# A nanobody against a dinitrogenase iron-molybdenum cofactor biosynthesis domain

The nanobody covered a surface made mostly of loops, where aromatic rings and a proline lay among arginines and aspartates. This surface belongs to the target, a dinitrogenase iron-molybdenum cofactor biosynthesis domain-containing protein from Ignavibacteriota. All structures, and the effect of every replacement, were computed rather than measured.

Target sequence: MKLLAIPNFGERISPRLDYAESLHLITVEENSVIKKETIKIIPHNLLDRINLIIGLKPNVVICDGLSDLIYNKLTENKIEVIPWIHGSVNEIIEKYLNGDIQVKATKI

Starting nanobody: QVQLQESGGGLVQAGGSLRLSCAASGSISSIDFMGWYRQAPGKQREFVAISSDGEPYYAGSVKGRFTISRDNAKNTVYLQMNSLEPEDTAVYYCNVLAGRRDYWGQGTQVTVSA

The two are predicted to dock like this:
């Protein structure tokens, strides 16, 4: 069972993790969606927004643009990050379930 | 690295307009996002607008009044601010994400009088 977090602007993934209006939380088990919910991201400042995401303890964040600073903060908290992903949230969920997107290993 | 220079701030009466500019210079291989934030006195910095290769995005408080645009040949982003209200009074900061790093300008003051 995995918890996915996808920051969104309306029906599509947010262009930046930091500005997302809300967060789709998707519980996945054996390639099936078990639960979906949407949480508004209320804090205005970046640190509080990132700490909100960390506090939800997702296994994976799927996002578009982010800085290395934010990437490292998430991974330091044992959250896998799939960055630079575009498209609608539903399309992205399907790609994740099909194995078409996955966490990339960081090379030195 | 990348340096950002904002311009176009100033004092304007409510209902007025201003256009902000932000020019990026330095070692730029590519720019992923350019955008605007603002910080009012005693408040935290907040998102205003962002431009990318797709459609622009706006904070709800400025949608319909502000327009972001970008001149890629000049590495410059603009913020057209119409129907300004006293609540728009803030220092406006340019932000650029390039090479997986965020760069920030020094800010330009916008003051909207009643």
């Amino acid at each position: 069972m995995k918890l996915l977090a996808i920051p969104n602007f309306g029906e599509r993934i947010s262009p930046r993790l930091d500005y997302a209006e809300s967060l789709h939380l998707i519980t996945v088990e054996e390639n099936s969606v078990i639960k979906k919910e949407t949480i508004k991201i209320i804090p205005h400042n970046l640190l509080d927004r990132i700490n909100l995401i960390i506090g939800l303890k997702p296994n994976v964040v799927i996002c578009d643009g982010l800085s290395d600073l934010i990437y490292n903060k998430l991974t330091e908290n044992k959250i896998e990050v799939i960055p630079w992903i575009h498209g609608s949230v539903n399309e992205i969920i399907e790609k994740y379930l099909n194995g078409d997107i996955q966490v990339k290993a960081t090379k030195i | 690295q990348v340096q950002l220079q904002e311009s176009g701030g100033g004092l304007v009466q409510a209902g007025g307009s201003l256009r902000l500019s932000c020019a990026a210079s330095g070692s730029i291989s590519s720019i992923d996002f350019m955008g605007w934030y603002r910080q009012a006195p005693g408040k935290q910095r907040e998102f205003v607008a962002i431009s990318s290769d797709g459609e622009p995005y706006y904070a709800g408080s400025v949608k319909g009044r502000f327009t972001i645009s970008r001149d890629n040949a000049k590495n410059t982003v603009y913020l057209q601010m119409n129907s300004l209200e006293p609540e728009d009074t803030a220092v406006y900061y340019c932000n650029v994400l390039a090479g997986r790093r965020d760069y920030w300008g020094q800010g330009t003051q916008v003051t909207v009088s009643a």

Residues are numbered sequentially along each chain, not by an antibody scheme. At the start, the binder's CDR1 loop laid Asp32 and Phe33 against target Trp84, while Ile50 and Tyr57 of CDR2 met target Pro15. In CDR3, Leu97 nestled against target Arg16, Gly65, Leu66, Ser67 and Trp84, and binder Arg100 and Asp102 formed salt bridges with target Asp68 and Arg16, respectively.

## CDR1 and CDR3 around target Trp84

The first candidate, Phe33Leu with Leu97Asp, ranked far lower than the starting design. Both original side chains had rested on target Arg16, Gly65 and Trp84, and the variant could not be placed reliably. Burying a charge where leucine had been was plausibly costly, though losing the ring may also have mattered.

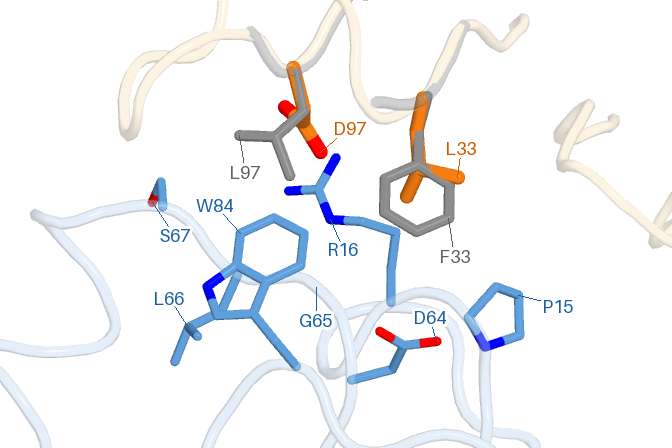
Phe33Leu and Leu97Asp overlaid on the earlier pose, with old side chains gray, new ones orange and target residues, including Arg16 and Trp84, blue. Dashes in these pictures mark polar contacts in a single prediction; a bond that most other predictions lack is treated as absent in the text.

Phe33Lys with Arg100Asn ranked about level with the start, which remained the current lead. Lys33 gave up packing on target Pro15 and Gly65 but formed a salt bridge with target Asp64. Asn100 exchanged the salt bridge to target Asp68 for a hydrogen bond and kept the bond between their backbones. Gains and losses may have cancelled.

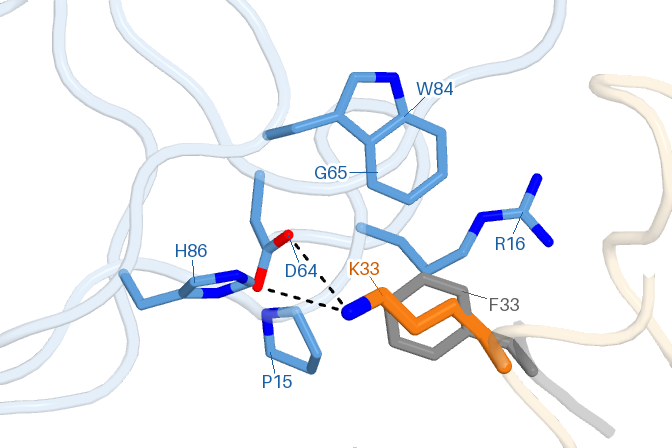
Phe33Lys beside target Arg16, Asp64 and Trp84.

Phe33Tyr with Arg100Gly was predicted to boost binding and became the current lead. Tyr33 kept a ring against target Arg16 and Trp84 and added a hydrogen bond to target Asp64, a combination suited to this partly polar patch. Gly100 retained only the backbone hydrogen bond to target Asp68, suggesting that the salt bridge was dispensable. Neither replacement was tested alone.

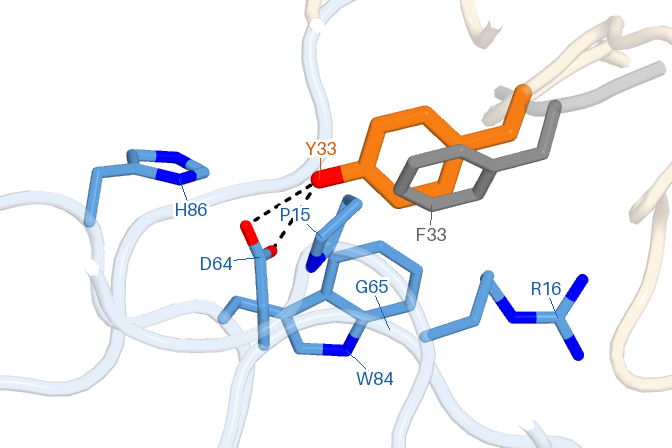
Phe33Tyr among target Arg16, Asp64 and Trp84.

## CDR2 and CDR1 near target Pro15

Adding Ser52Ala and Pro56Gly produced a candidate that ranked higher, and both were carried forward. Ser52 had lacked a steady contact, whereas Ala52 set its methyl group against target Pro15. Binder Asp53 also gained a salt bridge to target Arg12. Position 56 made no lasting contact either way, so any contribution probably came through loop shape.

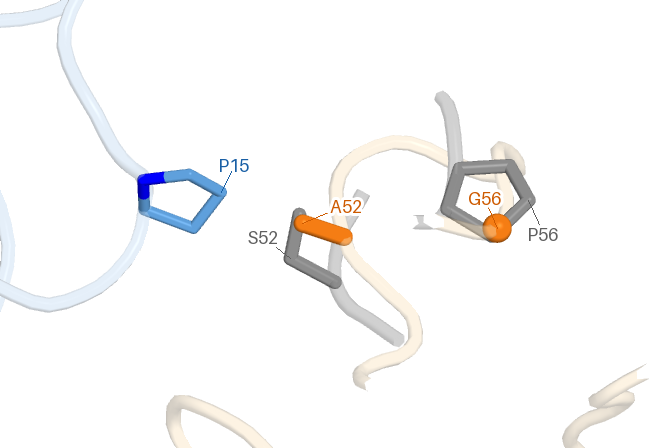
Ser52Ala and Pro56Gly near target Pro15, with the old binder overlaid on the new pose.

Tyr33Ile with Asp53Thr was predicted to diminish binding sharply. Ile33 still touched target Arg16 and Trp84, but its side chain could not hydrogen-bond to target Asp64. Thr53 lost the salt bridge to target Arg12; binder Glu55 took it over, apparently without making up the losses.

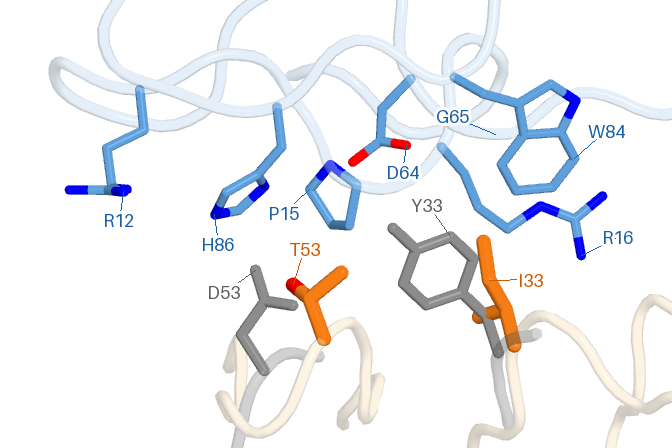
Tyr33Ile and Asp53Thr with target Arg12, Asp64 and Trp84.

## The loops facing target Arg16, Asp68 and Trp84

Asp32Leu with Asp102Ser ranked far below the current lead. Asp32 had leaned on target Trp84, and Asp102 had paired with target Arg16 despite the nearby negative charge of target Asp18. No dependable complex emerged, so the loss of that pairing is only a possible explanation.

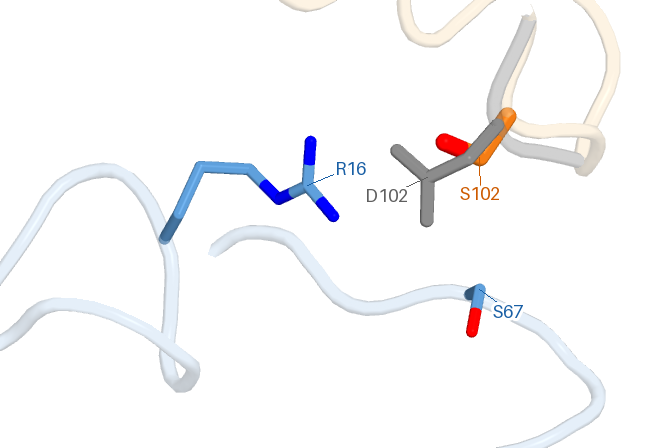
Asp102Ser overlaid on the earlier pose near target Arg16 and Ser67.

Leu97Tyr with Gly100Ser also ranked far lower. The binder's placement became uncertain. Tyrosine may have been too bulky for leucine's niche between target Arg16 and Trp84, although an effect of serine on the backbone bond to target Asp68 could not be excluded.

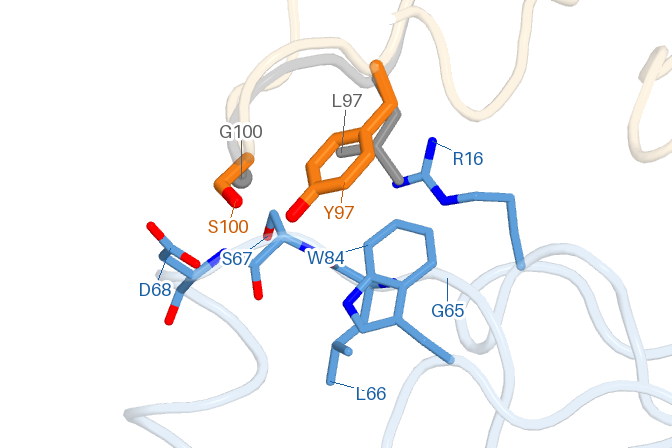
Leu97Tyr and Gly100Ser overlaid on the earlier pose beside target Arg16, Asp68 and Trp84.

Gly99Leu left the ranking essentially unchanged and was not kept. Both residues merely grazed target Asp68, so the added hydrophobic side chain apparently had little to rest on.

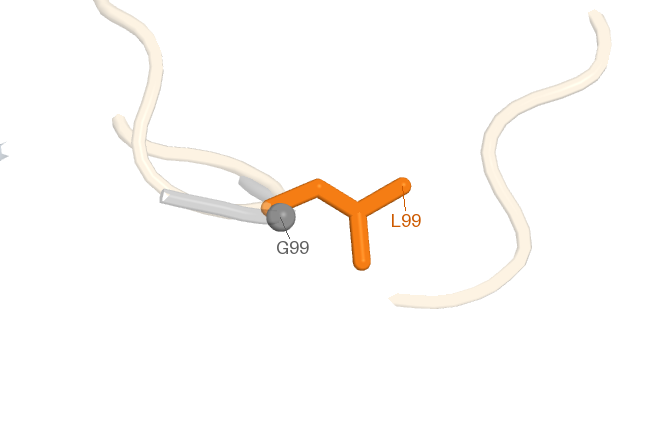
Gly99Leu, with no target residue near enough to draw.

## The framework and surrounding loops

Ile50Val with Asn95Trp was predicted to diminish binding greatly. Ile50 had covered target Pro15 and Arg16, and Asn95 had hydrogen-bonded to that arginine. The binder now sat differently, with Val50 on target Leu52 and Gly55, and Trp95 on target Ile39. Perhaps the large indole did not fit the original arrangement.

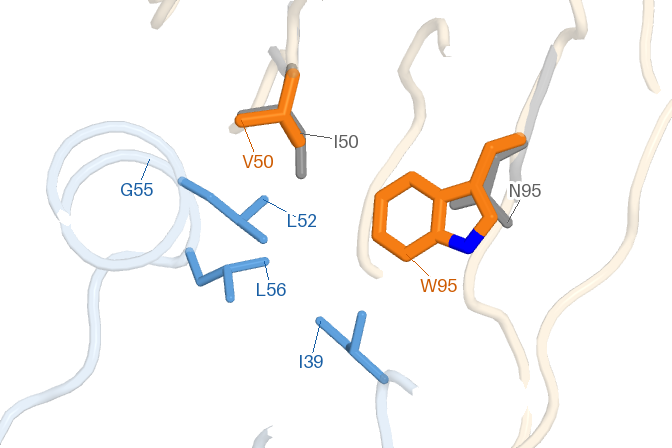
Ile50Val and Asn95Trp near target Ile39, Leu52 and Gly55, with the old binder overlaid on the new pose.

The candidate carrying Tyr33His and Gly100Leu ranked lower. His33 hydrogen-bonded to target Asp64 and the backbone of target Pro15, and Leu100 added packing along target Leu66 to Asp68. However, the binder shifted: Ala52 left target Pro15, and Asp53 traded target Arg12 for target His86, ending up near the like charge of target Asp64. These disruptions may have outweighed the new contacts.

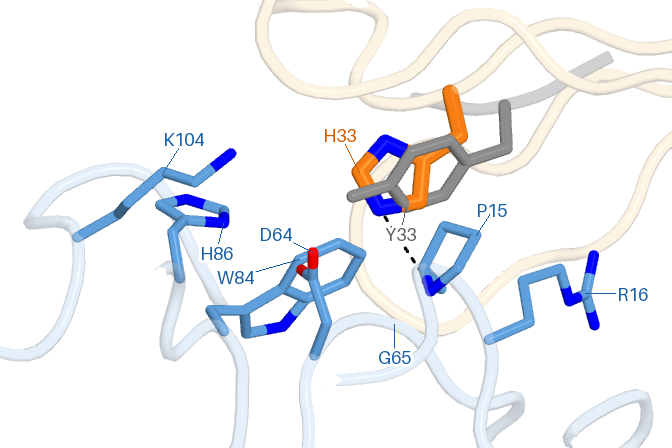
Tyr33His with target Pro15, Asp64 and Trp84.

Tyr58Met with Gly100Tyr ranked on a par with the current lead and was set aside. Position 58 only brushed target Phe9, before and after. Tyr100 spread over a patch that included target Leu66, Trp84, Thr106 and Ile108, and binder Arg101 paired with target Asp68, while Leu97 lost target Ser67. The contacts did not explain why this broader interface brought no gain.

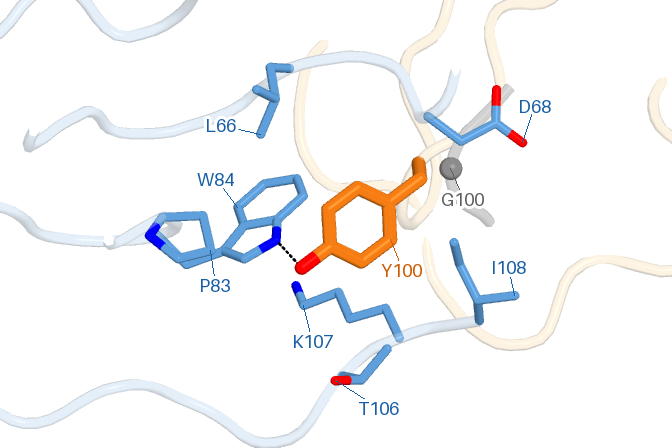
Gly100Tyr beside target Leu66, Asp68, Trp84 and Ile108.

On its own, Gly99Pro ranked far lower. Proline reached target Trp84, but binder Asp32 lost that contact, and Gly100 lost its backbone bond to target Asp68. Since leucine had been tolerated here, proline's constrained backbone was a likelier cause than side-chain bulk.

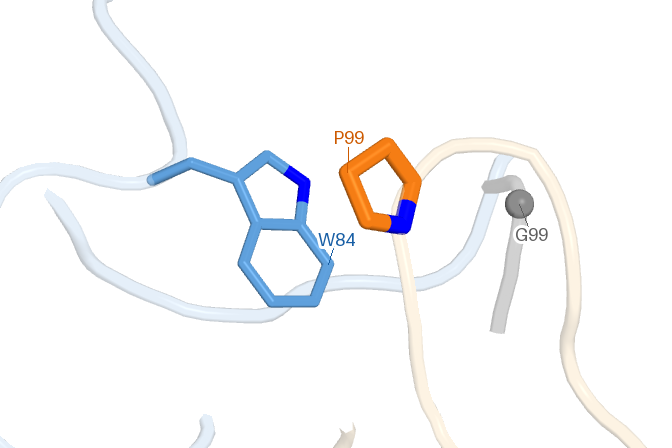
Gly99Pro near target Trp84, with the old binder overlaid on the new pose.

## The face around target Arg12 and Arg16

Together, Ile50Phe and Asp53Ser were predicted to diminish binding severely. No reliable bound arrangement was found. A phenyl ring may have crowded target Pro15 and Arg16 where isoleucine had fitted, and serine lacked the charge to pair with target Arg12.

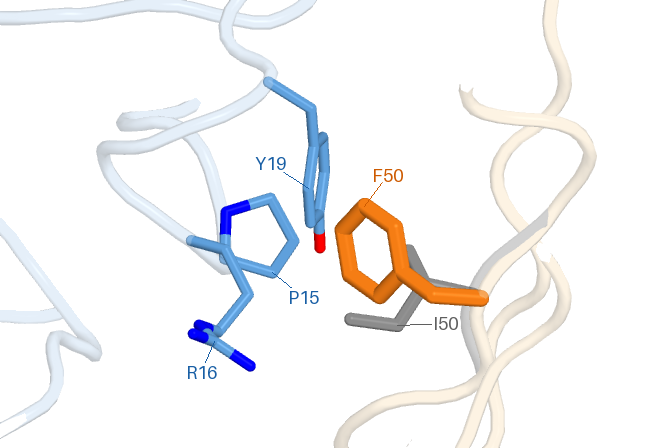
Ile50Phe overlaid on the earlier pose beside target Pro15, Arg16 and Tyr19.

Tyr57Phe with Leu97Phe ranked far beneath the current lead. Phe57 kept target Phe9 and Pro15 but lost target Arg12, while Phe97 kept leucine's partners except target Trp84. Binder Asp53 again left target Arg12 and approached target Asp64. As with tyrosine, a ring at position 97 may have fitted poorly, though neither candidate isolated it.

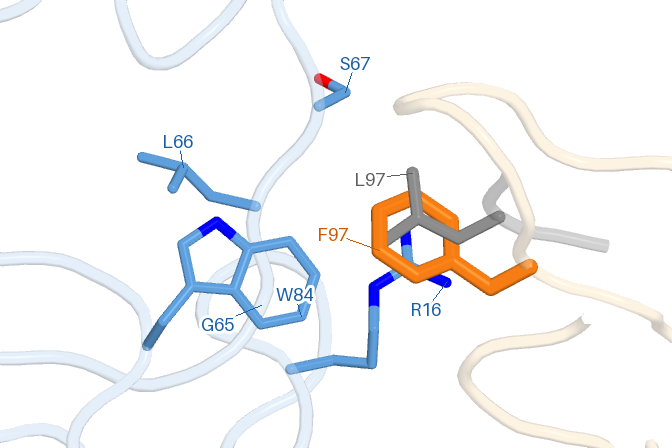
Leu97Phe among target Arg16, Gly65, Leu66, Ser67 and Trp84.

Pairing Tyr33Glu with Asp53Ser gave a much lower ranking. The complex could not be modelled with confidence. Glutamate would have put a negative charge near target Asp64, tyrosine's hydrogen-bond partner, while serine removed the charge that had engaged target Arg12.

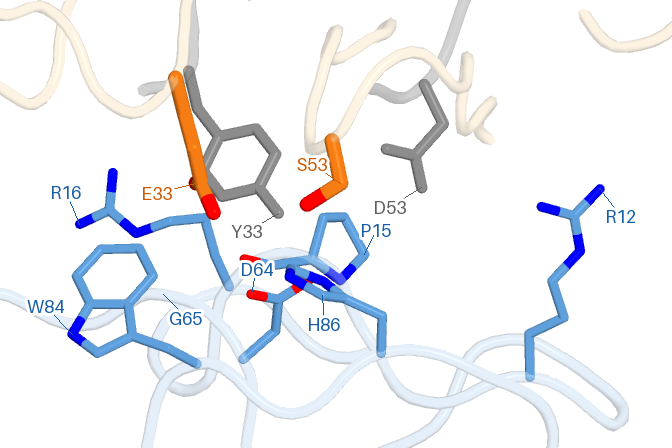
Tyr33Glu and Asp53Ser with target Arg12, Asp64 and Trp84.

Tyr57His was predicted to boost binding and became the current lead. The smaller ring kept target Pro15 but released target Phe9 and Arg12. In the binder's framework, Tyr37 gained a hydrogen bond to target Asp18 and Gln44 met target His44. Binder Asp102 no longer lay close to target Asp18, although Asn95 lost its bond to target Arg16. The benefit therefore seemed indirect, arising from how the wider interface settled.

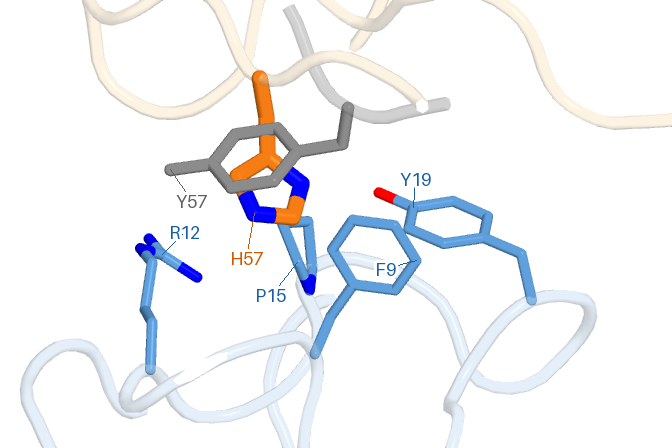
Tyr57His beside target Phe9, Arg12, Pro15 and Tyr19.

## The whole interface

The best design carried Phe33Tyr, Ser52Ala, Pro56Gly, Tyr57His and Arg100Gly. It ranked far higher than the start, and its interface was predicted with confidence.

Final nanobody: QVQLQESGGGLVQAGGSLRLSCAASGSISSIDYMGWYRQAPGKQREFVAISADGEGHYAGSVKGRFTISRDNAKNTVYLQMNSLEPEDTAVYYCNVLAGGRDYWGQGTQVTVSA

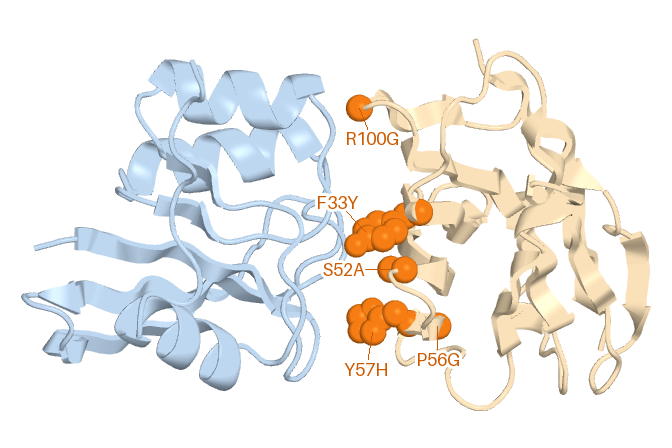
The final complex, with the target pale blue, the binder pale orange and side chains that differ from the start as orange spheres.

At the centre, the predictions favored tyrosine at binder position 33, packing on target Arg16 and Trp84 while hydrogen-bonding to target Asp64, with leucine at 97 on the same patch. Around target Pro15 they favored modest side chains: isoleucine at 50, alanine at 52 and histidine at 57, the only gain traced to a single replacement. Every lead kept binder Asp32, Asp53 and Asp102, the last pairing with target Arg16, and framework Tyr37, Gln44 and Phe47 extended the final footprint. Position 100 seemed to need its backbone bond to target Asp68 more than any particular side chain.

The predictions clearly disfavored proline at 99. With less certainty, because the replacements came in pairs, they also argued against aliphatic or acidic residues at 33, large rings at 50, 95 or 97, an acid at 97, and removing the binder's interface aspartates. Overall, they favored well-fitting side chains with compatible charges over simply adding contacts.